The target was a HicB-like antitoxin domain-containing protein from Alphaproteobacteria.

Target sequence: MVHYVGIIDGSDDVWGVRIPDIPGAQGGGSTPEEAITSAVAALRDVVSYKRDGGFTIPPASNLADILASGEVGAGEATVMIPLLLDSGRTVRANVTFDAGLLEAIDEAARRSGVTRSAFLASAARAKIAAI

Starting nanobody, numbered sequentially along the chain: QVQLVESGGGLVQPGGSLRLSCVDSRSSYRIWYGNWYRQAPGKERELVAALRSSGRATYADSVKGRFTISRDNAKNTVYLQMRDLKPEDTAVYYCNLLLAGEGGGTPWGQGTQVTVSS

This is the structural model for those sequences.
Amino acid sequence: MVHYVGIIDGSDDVWGVRIPDIPGAQGGGSTPEEAITSAVAALRDVVSYKRDGGFTIPPASNLADILASGEVGAGEATVMIPLLLDSGRTVRANVTFDAGLLEAIDEAARRSGVTRSAFLASAARAKIAAI
Amino acid sequence: QVQLVESGGGLVQPGGSLRLSCVDSRSSYRIWYGNWYRQAPGKERELVAALRSSGRATYADSVKGRFTISRDNAKNTVYLQMRDLKPEDTAVYYCNLLLAGEGGGTPWGQGTQVTVSS
Repeated sequence: MVHYVGIIDGSDDVWGVRIPDIPGAQGGGSTPEEAITSAVAALRDVVSYKRDGGFTIPPASNLADILASGEVGAGEATVMIPLLLDSGRTVRANVTFDAGLLEAIDEAARRSGVTRSAFLASAARAKIAAI
Repeated sequence: QVQLVESGGGLVQPGGSLRLSCVDSRSSYRIWYGNWYRQAPGKERELVAALRSSGRATYADSVKGRFTISRDNAKNTVYLQMRDLKPEDTAVYYCNLLLAGEGGGTPWGQGTQVTVSS
């Protein structure tokens, strides 16, 4: 699993995480853990955008290089931010749901203007980020 | 659902100034963090400025010294003050906000067009 170096800053109830290799991927939250979870989701979103658009995805720098670069300021710390890669290809999978739940899923997807698959993928990404 | 509204774009001569604004149209969430991006036709969307939770700003090399990002917590608004505008700054500008209590990033807004030409 690929990890990017994140730099966490903040105090009390204001926390942020930035990723030097992917400047547009940033997380925020009222706790350090929330900010890290937010950054994982942001990293996935930015990398997906770049891949879908055919743009270059910057390779992850190693921690030693980030530390030597001066990117980490006083009072900041580093964290490793995992990239949860989507391949960019859909793979068919068979799953089983309670019938009532599946009806609720379909209704929610319709209300959100997305397919069942898109709704489920979004929910799964959110759940994975919250672990 | 969060809806971002960018405004303040327009047509300006080289050397001119503009201030862009970004606000959540529902204003029910606190703005934690703000980013400004721009995208010219056929080019990758690029990060222009980012305001960290600490208040420290980061800028793309191409705009350092000319652009300033700021936040007004009372108005839940993130600004991009652009000075000494150049033709190469012509693009659609987008904001992206990180909101307290929200997981992940917010959806992209419609953007605001900035055109710098004689």

All structures and binding effects here were computed rather than measured, and may be mistaken.

The G103R/T106G mutant was predicted to strengthen binding. Neither original CDR3 residue had held a steady contact. R103 lay against the target's helical A41 and A42 and formed a salt bridge with its D45, while G106 stayed unengaged. The backbone of binder G104 also gained a hydrogen bond to that of target Q26. The arginine seemed the likelier contributor, though the swaps were not separated. This mutant became the current lead.

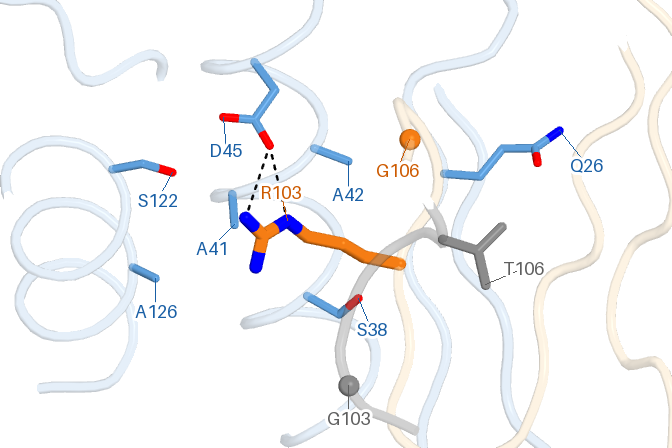
G103R/T106G near target A41, A42 and D45, with old side chains gray, new ones orange and target residues blue. Throughout, dashed lines are the polar contacts of just the one model drawn; the text follows the consensus of the predictions, so the two can differ.

R103V scored below the current lead, and the mutant could not be placed reliably on the target. Valine is short and uncharged, so it presumably could not replace an arginine that both covered the target's alanines and reached D45.

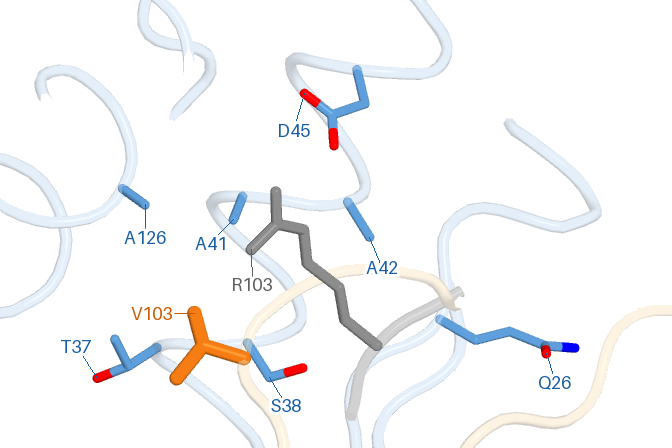
R103V laid onto the earlier pose, near target A41, A42 and D45.

With R30P/S53K, predicted affinity was far lower. In CDR1, R30 had paired with target D13 and rested on V14; in CDR2, S53 had only grazed target D9 and V14. No dependable pose emerged. A lost salt bridge, a constrained loop or a crowded lysine could each have been responsible.

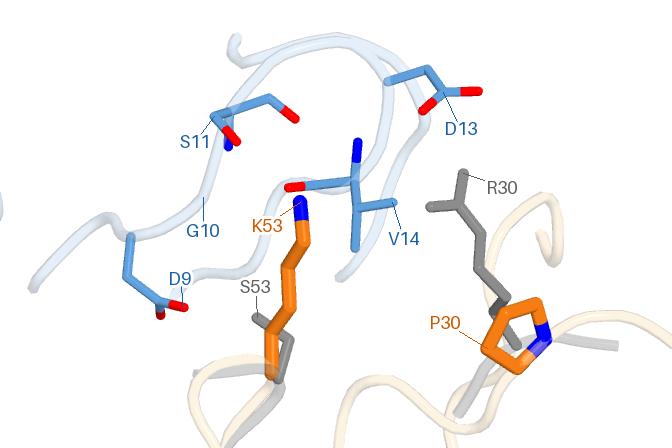
R30P/S53K laid onto the earlier pose, near target D9, D13 and V14.

The CDR2 pair A50I/R56K left predicted binding about the same. Isoleucine, like alanine, merely brushed target Q26, and lysine kept only a glancing contact with target A74. Both positions seemed peripheral in this pose, and the swaps were not kept.

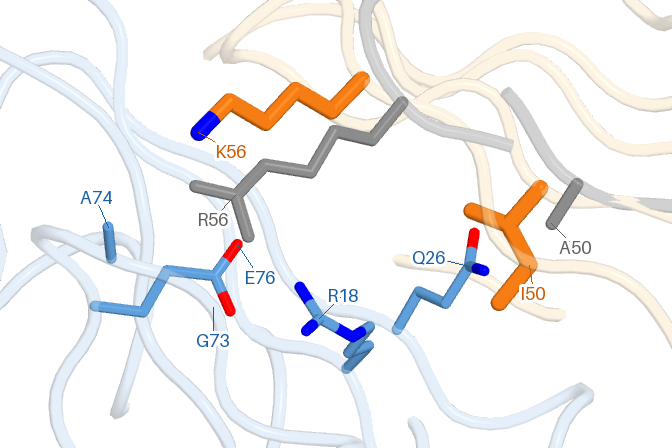
A50I/R56K beside target Q26, G73, A74 and E76.

For N35D/R52K the predicted effect was negative, and the pose was uncertain. Binder N35 had hydrogen-bonded to target Q26, while R52 had lain against target R18 and paired with E76. Lysine preserved the charge, whereas aspartate added one and removed a hydrogen-bond donor, making N35D the more suspect swap, though not a proven cause.

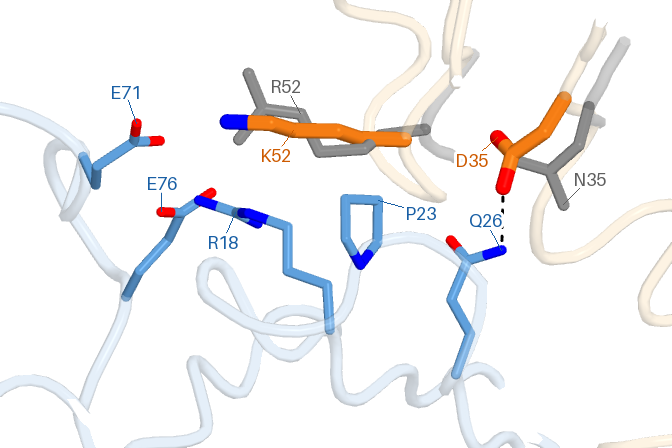
N35D/R52K near target R18, Q26 and E76.

N35H, on its own, was predicted to weaken binding and gave no trustworthy pose. Histidine can form hydrogen bonds, but its ring is bulkier than an amide. The contact with target Q26 may have depended on asparagine's particular size and geometry.

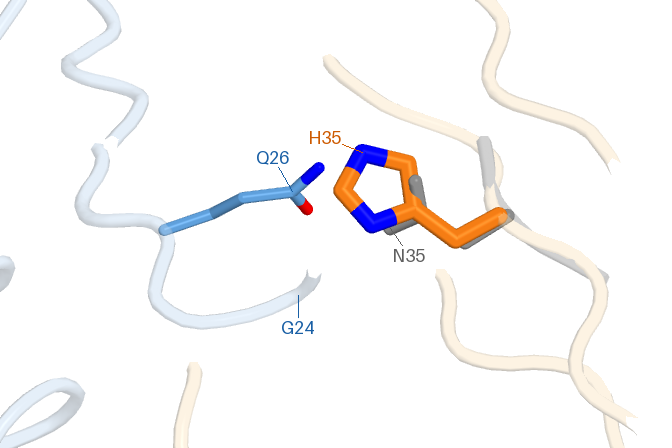
N35H laid onto the earlier pose, beside target G24 and Q26.

The modelled interaction got stronger with G105F. Glycine had scarcely reached target G24 and V46, whereas phenylalanine packed against V46 and Y49 on the target's helix. Framework E44 of the binder also settled against Y49. The ring apparently covered a hydrophobic patch that had gone unused, and the mutant became the current lead.

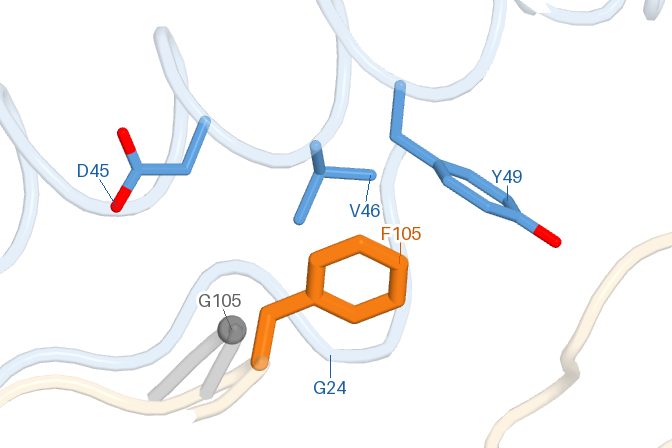
G105F beside target V46 and Y49.

R52D/F105V scored far below the current lead, with no reliable pose. Aspartate put a negative charge where arginine had paired with target E76, and valine removed the ring lying on target V46 and Y49. Either could have done the damage.

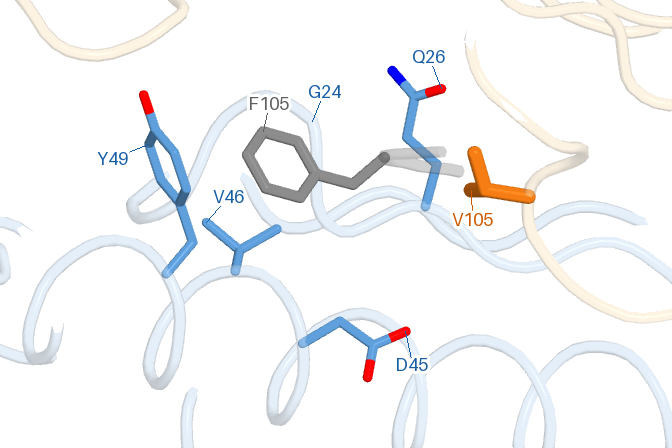
F105V laid onto the earlier pose, near target V46 and Y49.

R52I made little difference to predicted affinity. Isoleucine still packed against target R18, giving up the salt bridge to E76 but also ending the closeness of like charges with R18. Those effects may have cancelled, suggesting that a positive charge was dispensable here. The current lead kept its arginine.

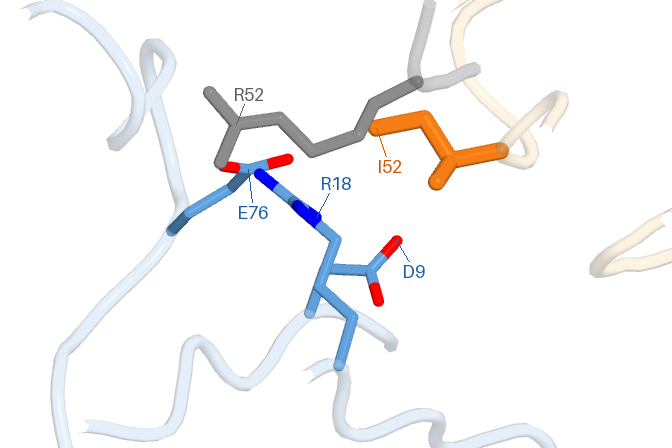
R52I beside target R18 and E76.

W32Y scored level with the current lead and was not retained. In CDR1, tryptophan had lain across the target's strand residues V14, W15, G16 and G28; tyrosine covered V14, G28 and G29. One aromatic ring seemed to serve about as well as the other.

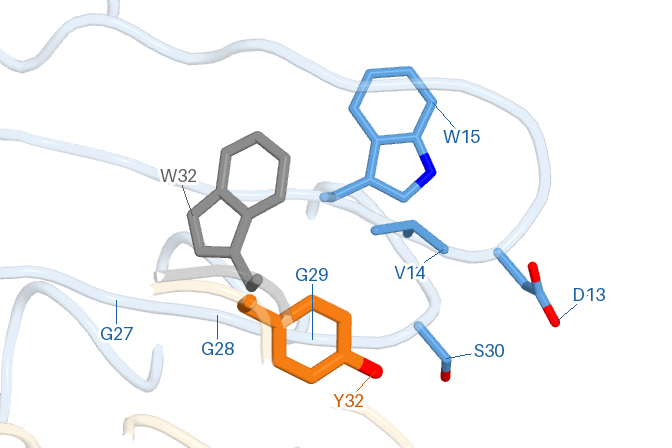
W32Y near target V14, W15, G28 and G29.

For W32N the predicted effect was positive. Asparagine kept the packing on target V14 and G28 and added hydrogen bonds to the backbone of W15 and G29. Next to it, binder Y33 gained contacts with target D9 and V17. Glycine-rich strands leave their backbone accessible, which probably let a small amide do more than either ring. This mutant became the current lead.

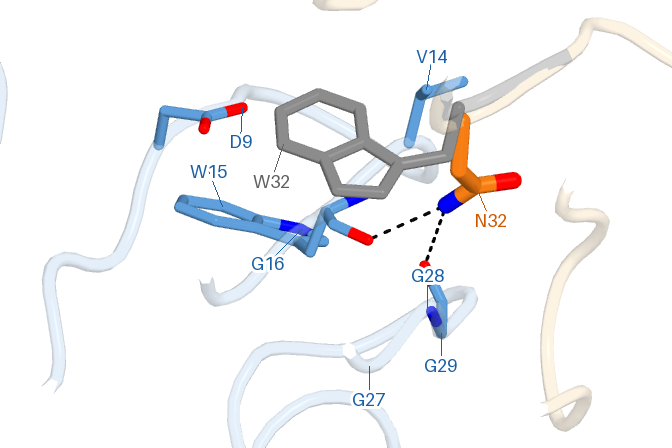
W32N among target V14, W15, G28 and G29.

F105A was predicted to weaken binding sharply. Alanine made no lasting contact where the ring had met target V46 and Y49. The binder's N32 and Y37 also lost hydrogen bonds to the backbone of target G29 and G24, respectively, suggesting that the phenylalanine helped seat the wider interface.

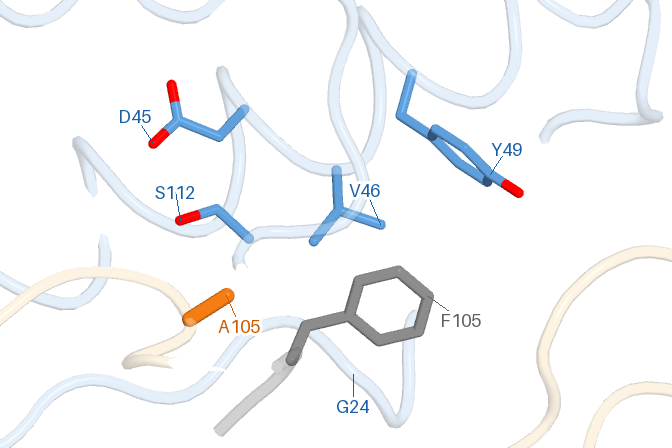
F105A near target G24, V46 and Y49.

Predicted affinity was lower for G104W. The glycine's backbone had bonded to that of target Q26, but tryptophan found no steady partner. Binder E102 also lost its backbone bond to target G28, and R103 slipped off target A41. Glycine probably allowed a close approach or loop shape that a bulky residue could not.

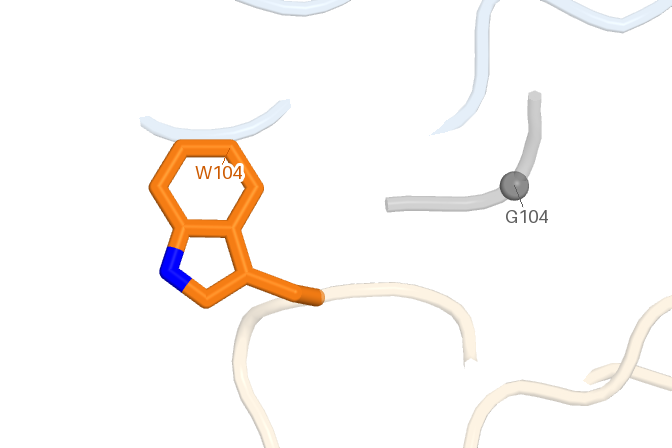
G104W with the old binder laid onto the new pose, and no target residue near enough to be drawn.

With F105L the modelled interaction got much weaker, and the binder could not be positioned with confidence. Leucine is hydrophobic and fairly large, yet it did not replace phenylalanine on target V46 and Y49. Together with the alanine result, this pointed to a preference for a flat aromatic face.

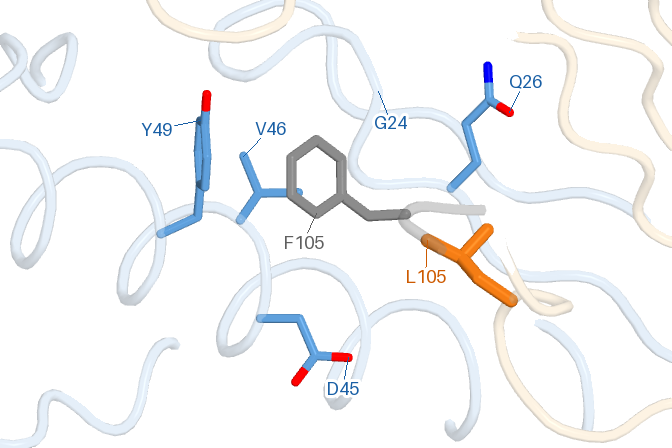
F105L laid onto the earlier pose, near target V46 and Y49.

S53P scored above the current lead. Serine had only skimmed target D9, G10 and V14, while proline nestled against D9, V14, W15 and G16. Binder S54 gained hydrogen bonds to target D9 as Y33 let go of it. The compact ring probably filled a shallow hollow and may have steadied CDR2. The swap was carried forward.

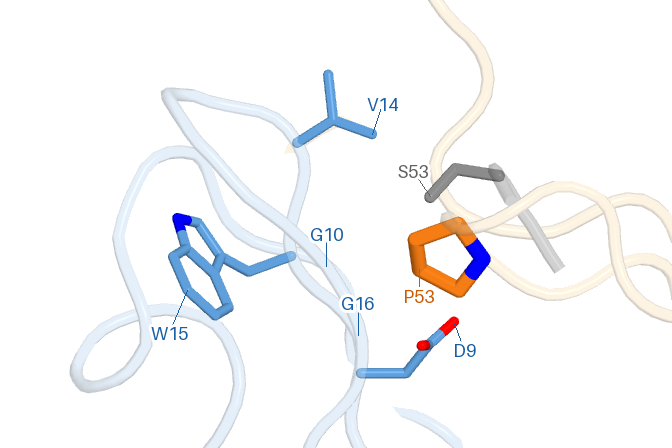
S53P against target D9, V14, W15 and G16.

The predicted effect of G101L was negative. Leucine kept the glycine's backbone bond to target G28 and added packing on E34. However, the binder's A100 left target S30, E102 lost its own backbone bond to G28, and R103 came off target S38. The new contact apparently did not repay the disturbance along CDR3.

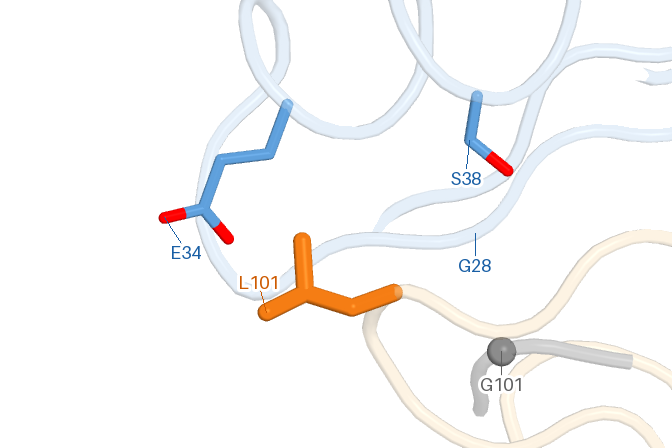
G101L near target G28, E34 and S38.

Y33N was predicted to weaken binding. Tyrosine had spanned target G16, V17 and Q26, whereas asparagine made only faint contact with W15, G16 and G27. Binder G101 also lost its backbone bond to target G28. Unlike its neighbor at position 32, this site seemed to need the reach and surface of a ring.

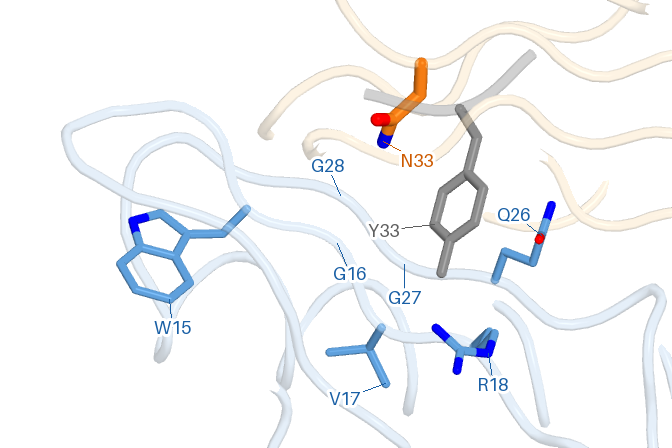
Y33N near target G16, V17, Q26 and G27.

The best design overall was therefore the S53P mutant, carrying W32N/S53P/G103R/G105F/T106G. Its modelled interface was confident, and its predicted affinity was far higher than that of the starting nanobody.

Final sequence: QVQLVESGGGLVQPGGSLRLSCVDSRSSYRINYGNWYRQAPGKERELVAALRPSGRATYADSVKGRFTISRDNAKNTVYLQMRDLKPEDTAVYYCNLLLAGERGFGPWGQGTQVTVSS

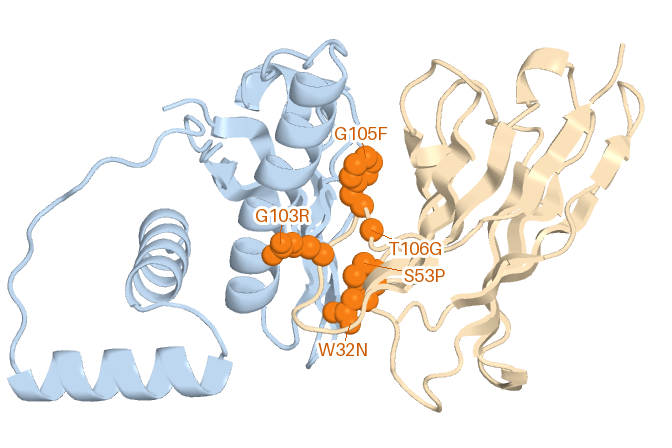
The whole final complex, with the target pale blue, the binder pale orange and side chains that differ from the start as orange spheres.

Against the target's helix, the predictions favored a long, positive side chain at binder position 103, crossing A41 and A42 and pairing with D45, and phenylalanine at 105, covering V46 and Y49. Against the target's glycine-rich strands, they favored a small amide at 32 to bond with exposed backbone, tyrosine at 33 for packing, asparagine at 35 to meet Q26, and proline at 53 beside V14. Glycines at 101 and 104 suited the stretch of CDR3 that bonded backbone to backbone with target G28 and Q26.

Binder R30 paired with target D13, but was never changed alone. The framework's Y37, Q39, E44, R45 and L47 engaged the target around P23, G24, Y49, K50 and F55, and their preferences went untested. Positions 50, 52 and 56 tolerated some change without predicted gain.

The predictions argued against valine at 103, smaller or aliphatic replacements for the ring at 105, histidine at 35, shrinking the side chain at 33, and bulk at 101 or 104. Added size was favored where it met an uncovered patch of the target, and disfavored where the binder's backbone already made the contact.